# Minibinder mutants against peptidylprolyl isomerase

The target is peptidylprolyl isomerase.

Target sequence: MSQVEIQRITPGDGKTFPKTGDLVSIHYVGTLENGKKFDSSRDRGKPFQTNIGVGQVIKGWDEAIPKLSLGEVARLTIPGPLAYGSRGFPGLIPPNATLIFEVELLGIN

Starting binder sequence: MSEEEKEEYIKKLKELEKYLEKKLKEAEEKGKEPQIPRIEALDKILDVYDVLVENEEEFAEIMKNIQTVESAKKLLKIVRKALKRLQ

A model of the two together, with the target as the first chain:
């Protein structure tokens, strides 16, 4: 069974967690297992915002982000089935690719 | 493909079309390249990949350069072509 691995880097407040449907603000850097970066909000200089737990992002985010508290920095290791699956995006994300995200939960609502 | 599946694809493609139009309009108003997060674009494409993408090499090149007006416009054209095929 595939699960997101969460490695805590900087603790959050330990109290405030996203609920299903909340608008979260996140800085992230996403890489393949080989270290190749495929996206970064930090490179754009602007946090990414999305509603969490509602299928607007990959399953791995929907499962892991609600487990982070406000202010937390964590490294998420997301197996392919919880990311872009067996198809991937040819030329960009390999089939069954495990994705690694270093995320910072900056805001909830 | 069932009519229910077809309607769901059309809905998602129309949402993607509006998203791209908004990003391109914002880029034009600011005189800058679009601020399109690659993960956000990929998430919107994931569910419609099978009806959207006819040429994987072309698509990969577009997504590598999705931060440019040229590539965002190419993706919008692909989305509109897919809508025309389904409608």
């Amino acid at each position: 069974m595939s699960q997101v691995e969460i490695q805590r880097i900087t603790p959050g407040d330990g109290k405030t967690f996203p609920k299903t449907g909340d608008l979260v603000s996140i800085h992230y850097v996403g890489t393949l297992e080989n270290g190749k970066k495929f996206d970064s909000s930090r490179d754009r200089g602007k946090p990414f915002q999305t509603n969490i737990g509602v299928g607007q992002v990959i399953k791995g985010w929907d499962e892991a982000i609600p487990k982070l508290s406000l202010g937390e920095v964590a490294r998420l290791t997301i197996p392919g089935p919880l990311a872009y699956g067996s198809r991937g995006f040819p030329g960009l994300i390999p089939p069954n690719a495990t994705l690694i995200f270093e995320v910072e939960l900056l805001g909830i609502n | 493909m069932s009519e229910e599946e077809k309607e769901e694809y059309i809905k998602k493609l129309k949402e993607l079309e509006k998203y791209l139009e908004k990003k391109l309009k914002e880029a034009e108003e600011k005189g800058k390249e679009p601020q399109i997060p690659r993960i956000e674009a990929l998430d919107k494409i994931l569910d419609v990949y099978d009806v959207l993408v006819e040429n994987e090499e072309e698509f990969a090149e577009i997504m590598k350069n999705i931060q440019t007006v040229e590539s965002a416009k190419k993706l919008l054209k692909i989305v509109r072509k897919a809508l025309k095929r389904l409608q």

Every structure and every effect on binding described here comes from computation, not experiment.

## Arg38→Leu

Arg38→Leu, in binder helix 2, is predicted to be highly advantageous. The arginine donates a hydrogen bond to the backbone of target Phe38. Leucine gives this up but still rests against target Asp39 and keeps a backbone hydrogen bond to it. Nearby, binder Gln35 picks up target Arg44, while some contacts with the target's Phe89–Gly91 loop drop away. The site may suit a medium-sized nonpolar side chain better than a long, charged one. This mutant becomes the working design.

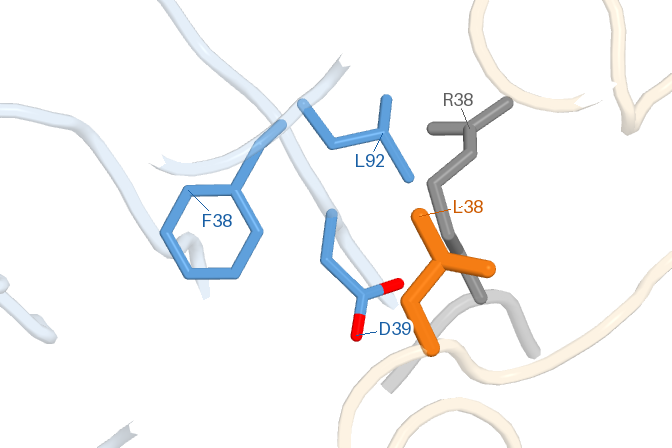
Arg38→Leu, with the old side chain in gray, the new one in orange, and target Phe38, Asp39 and Leu92 in blue. The close-ups each come from a single predicted structure, whose polar contacts are dashed; some don't hold up in repeat predictions, and the text doesn't count them.

## Asp43→Ala

Asp43→Ala, also in helix 2, is expected to enhance affinity. The aspartate hydrogen-bonds to target Tyr84 in the starting model, but in the working design it only grazes that residue, Val57 and Ile58. Alanine settles against target Val57. The gain plausibly comes from removing a poorly paired charge from a hydrophobic surface, and alanine also favors a helix. The mutation is carried forward.

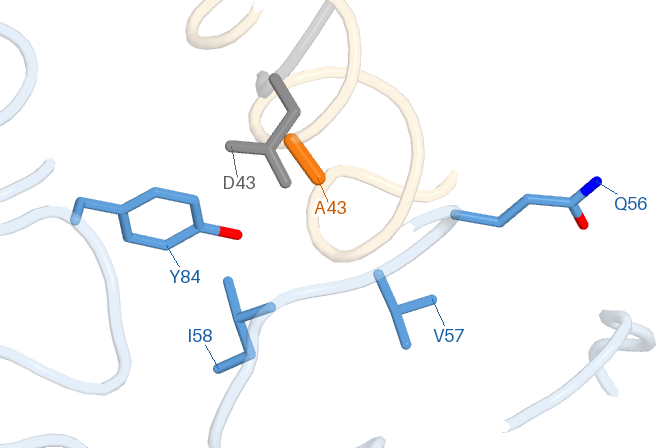
Asp43→Ala beside target Gln56, Val57, Ile58 and Tyr84.

## Leu42→Val

Leu42→Val is predicted to be severely damaging. Both side chains reach from helix 2 to target Tyr84 and Phe89, but in the mutant the backbone of binder Leu38 loses its hydrogen bond to Tyr84. Valine is shorter and branches next to the backbone, so it probably fills the space by the two rings less well and is less comfortable in a helix. Leu42 stays.

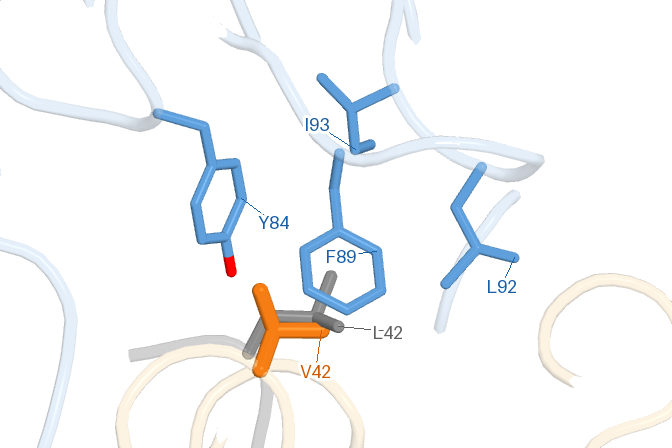
Leu42→Val with target Tyr84, Phe89, Leu92 and Ile93.

## Leu46→Tyr

Leu46→Tyr, a turn farther along helix 2, is predicted to be tolerated, with no clear gain or loss. Leucine lies against target Tyr84, Arg87 and Phe89, and tyrosine keeps the two aromatic partners. The backbone bond from binder Leu38 to target Tyr84 disappears here too, so that loss need not be costly in itself. The working design keeps leucine.

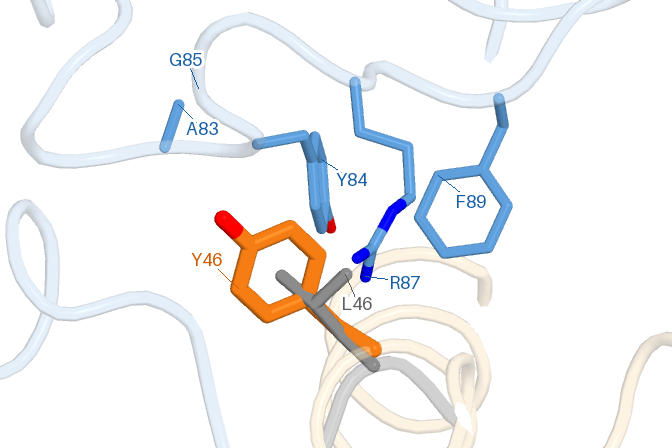
Leu46→Tyr near target Tyr84, Arg87 and Phe89.

## Ile39→Arg

A large reduction in affinity is expected from Ile39→Arg. This helix 2 isoleucine fills a pocket formed by target Tyr28, Phe48, Val57, Ile58, Trp61 and Phe101, and its backbone hydrogen-bonds to target Asp39. The mutant cannot be placed reliably, so the arginine's contacts are unknown. A likely problem is the cost of burying a charge among aromatic and aliphatic side chains. Ile39 is retained.

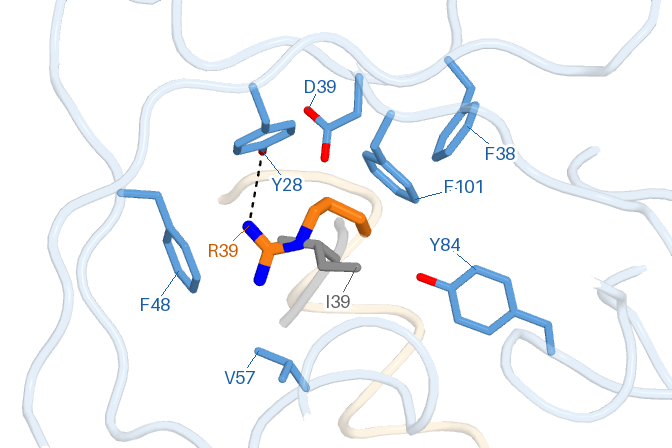
Ile39→Arg among target residues including Tyr28, Phe48, Val57 and Phe101.

## Leu38→Val

Leu38→Val is predicted to be damaging. Valine preserves both the packing and the backbone hydrogen bond with target Asp39, but not the backbone bond to target Tyr84. Farther along the helix, binder Ala43 parts from target Val57, and binder Asp50 loses its salt bridge to target Arg87. A β-branched residue here may shift how the helix sits. The mutation is dropped.

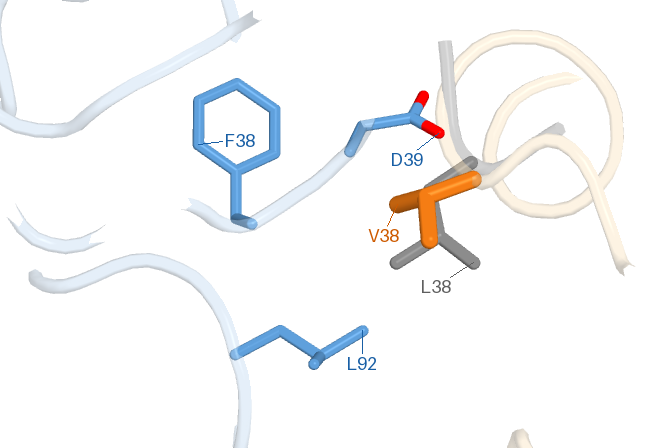
Leu38→Val next to target Phe38, Asp39 and Leu92.

## Leu46→Val

Affinity is expected to stay about level with Leu46→Val. Of leucine's target partners Tyr84, Arg87 and Phe89, valine reaches only Phe89. Meanwhile, binder Tyr49 and Glu56 meet target Pro90, and binder Ala60 meets target Gly91, which may compensate. Since a larger and a smaller residue both fit, binder position 46 appears forgiving. The working design is unchanged.

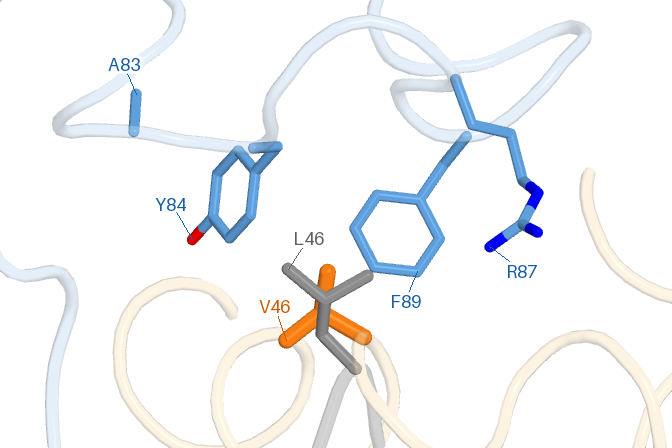
Leu46→Val with target Ala83, Tyr84, Arg87 and Phe89.

## Leu38→Phe

Leu38→Phe is expected to reduce affinity sharply. Phenylalanine keeps leucine's backbone bonds to target Asp39 and Tyr84, still leans on Asp39, and also reaches target Leu92. Binder Ala43 loses touch with target Val57, but the contacts do not explain so large a drop. The rigid ring may simply be too bulky. Leucine remains.

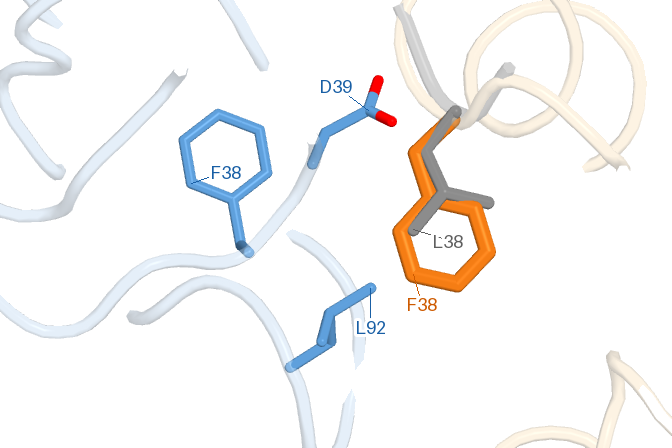
Leu38→Phe alongside target Phe38, Asp39 and Leu92.

## Leu38→Asn

The Leu38→Asn mutation is predicted to be strongly damaging. Asparagine retains leucine's contacts with target Asp39 and Tyr84 and adds a hydrogen bond to the backbone of target Phe38, like the starting arginine. Because asparagine is close to leucine in shape, polarity is the likelier cause: the new bond may not repay the cost of stripping water from the amide. The mutant is set aside.

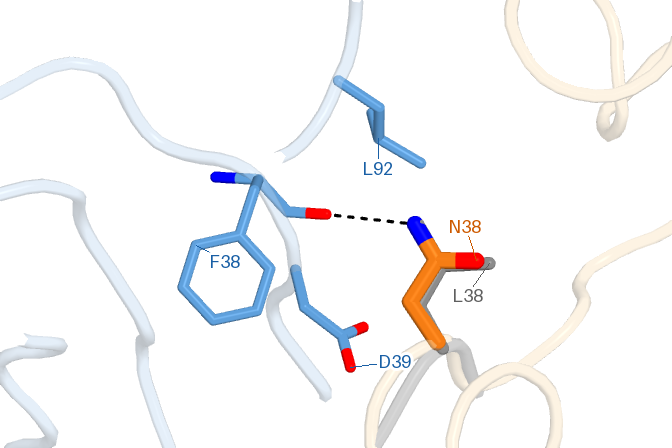
Leu38→Asn beside target Phe38, Asp39 and Leu92.

## Ile39→Tyr

Ile39→Tyr is expected to reduce affinity greatly. Tyrosine touches all of isoleucine's pocket partners as well as target Asp39. Its backbone gains a hydrogen bond to target Tyr84, while that of binder Leu38 loses one. Added contacts need not mean a better fit, and the ring probably crowds the pocket or buries its hydroxyl without a partner. The working design keeps Ile39.

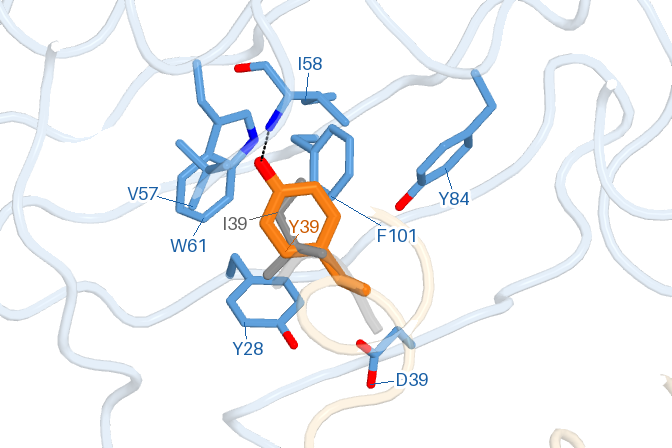
Ile39→Tyr among target residues including Tyr28, Trp61, Tyr84 and Phe101.

## Glu40→Val

Glu40→Val, in helix 2, is predicted to be damaging. Either residue lies against target Phe48. The mutant loses the backbone bond from binder Leu38 to target Tyr84, but it also separates the like charges of binder Lys30 and target Lys46, so the contacts give no clear explanation. Glutamate's suitability for the first turn of a helix may matter. Glu40 stays.

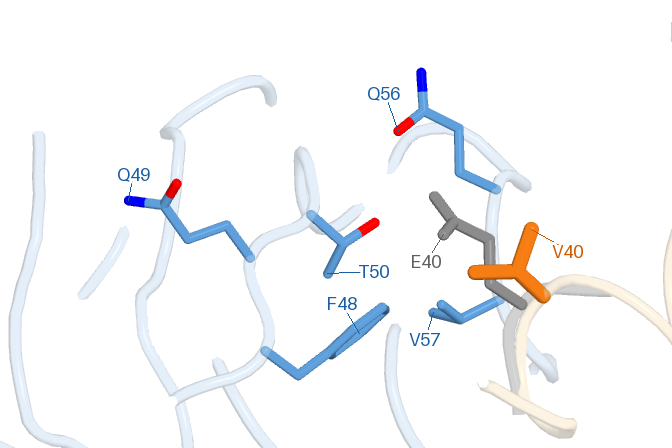
Glu40→Val near target Phe48, Thr50, Gln56 and Val57.

## Pro37→His

Lower affinity is expected from Pro37→His, in the loop leading into helix 2. Proline nestles against target Arg44 and Phe48. Histidine leaves Arg44, keeps Phe48, and reaches target Ser41 and Tyr28, hydrogen-bonding to the latter. These additions may be worth less than proline's rigidity, which could hold the start of the helix in position. The mutation is not kept.

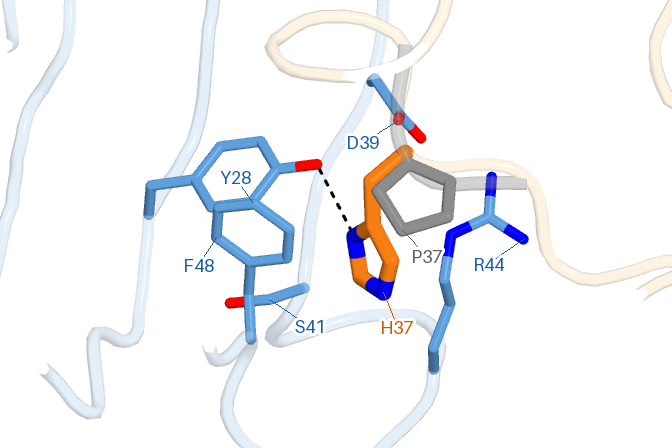
Pro37→His with target Tyr28, Ser41, Arg44 and Phe48.

## Ile36→Phe

Ile36→Phe, in the same binder loop, is predicted to be tolerated and essentially neutral. Isoleucine and phenylalanine alike only brush target Asp39 and Arg44, so the larger side chain presumably has little to engage. Ile36 remains in the working design.

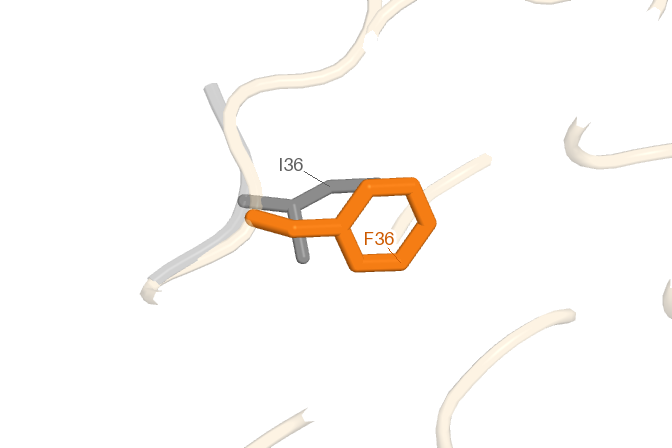
Ile36→Phe, with no target residue near enough to be shown.

## Leu38→His

Leu38→His is expected to reduce affinity. Histidine holds on to target Asp39, loses the backbone bond to target Tyr84, and hydrogen-bonds to the backbone of target Phe38. Arginine, asparagine and histidine all make that last bond and all trail leucine, which suggests that a well-fitting nonpolar side chain is worth more here. Leu38 is retained.

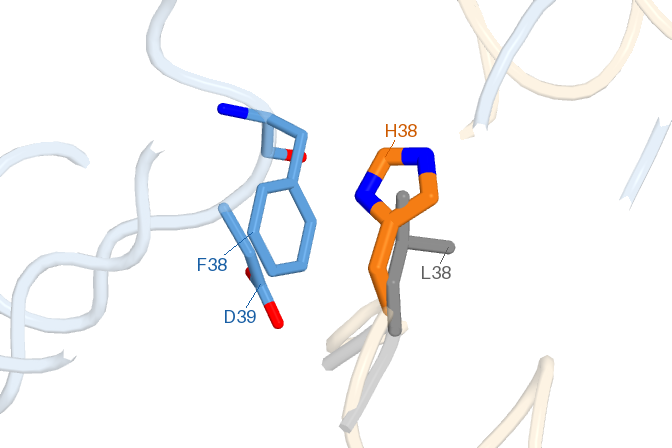
Leu38→His next to target Phe38 and Asp39.

## Ile39→Met

Ile39→Met is predicted to be damaging. Methionine still contacts target Phe48, Val57, Ile58, Trp61 and Phe101 but misses Tyr28, and the backbone bond to target Tyr84 passes from binder residue 38 to 39. The penalty is smaller than for arginine or tyrosine, consistent with a pocket that prefers nonpolar residues and is best matched by isoleucine's compact, branched shape. The mutant is set aside.

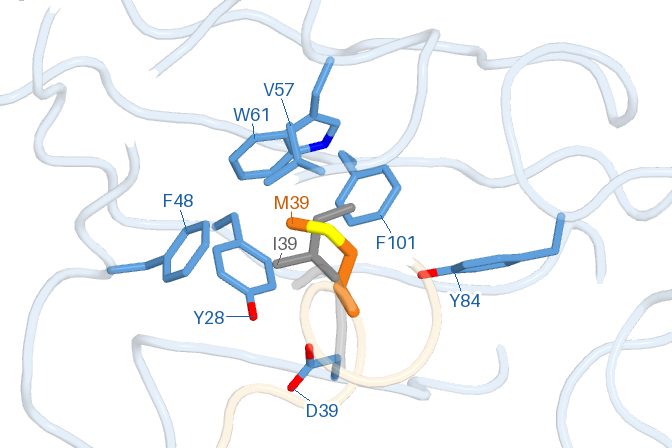
Ile39→Met among target residues including Tyr28, Phe48, Trp61 and Phe101.

## Met63→Leu

Met63→Leu, in binder helix 3, is predicted to be advantageous. Methionine rests on target Leu92, whereas leucine turns to target Phe89, which binder Phe59 no longer contacts. Leucine may cover this hydrophobic loop more snugly, with less flexibility to lose on binding. The mutation joins the working design.

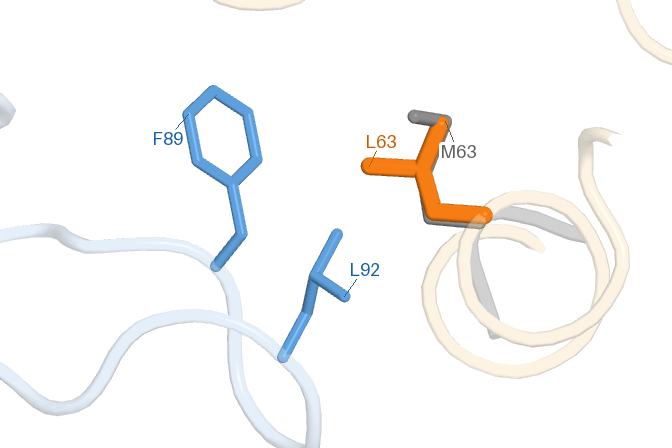
Met63→Leu beside target Phe89 and Leu92.

## Arg38→Leu, Asp43→Ala and Met63→Leu together

The best design of the series carries these three mutations. Its interface is modelled with confidence, and its predicted binding is far better than that of the starting design.

Final binder sequence: MSEEEKEEYIKKLKELEKYLEKKLKEAEEKGKEPQIPLIEALAKILDVYDVLVENEEEFAEILKNIQTVESAKKLLKIVRKALKRLQ

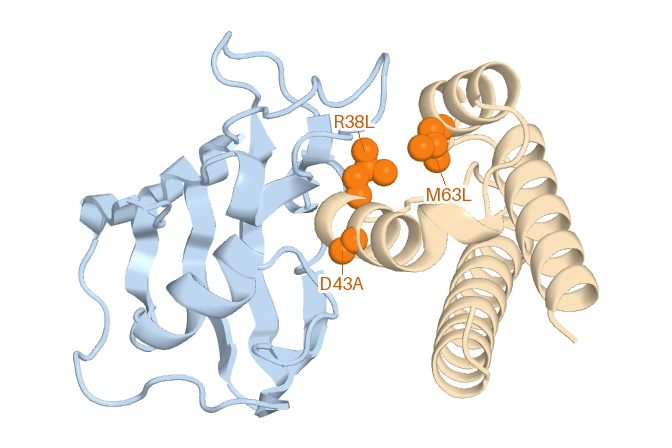
The final complex, with the target in pale blue, the binder in pale orange, and the side chains that differ from the start as orange spheres.

## What the target wants from a binder

The predictions favor a hydrophobic face on helix 2 with closely matched side chains. Binder Ile39 anchors it in the pocket lined by target Tyr28, Phe48, Val57, Ile58, Trp61 and Phe101, where methionine falls short and arginine or tyrosine does far worse. Leucine is favored at binder position 38, against target Asp39, over polar, aromatic and β-branched alternatives. At position 42, against target Tyr84 and Phe89, leucine is strongly preferred to valine.

Around this core, the models favor a small, uncharged residue at binder position 43, facing target Val57, and leucine at 63, facing target Phe89. They also support keeping binder Pro37 and Glu40 beside target Phe48. Binder position 46 accepts leucine, tyrosine or valine, and the peripheral position 36 takes isoleucine or phenylalanine. The final model has polar links from binder Lys44 to target Gln56 and from binder Asp50 to target Arg87, though no mutant tests them directly.

The predictions argue against charge or extra bulk in the pocket, valine at binder positions 38, 40 and 42, and giving up a well-fitting nonpolar residue at 37 or 38 for an extra hydrogen bond.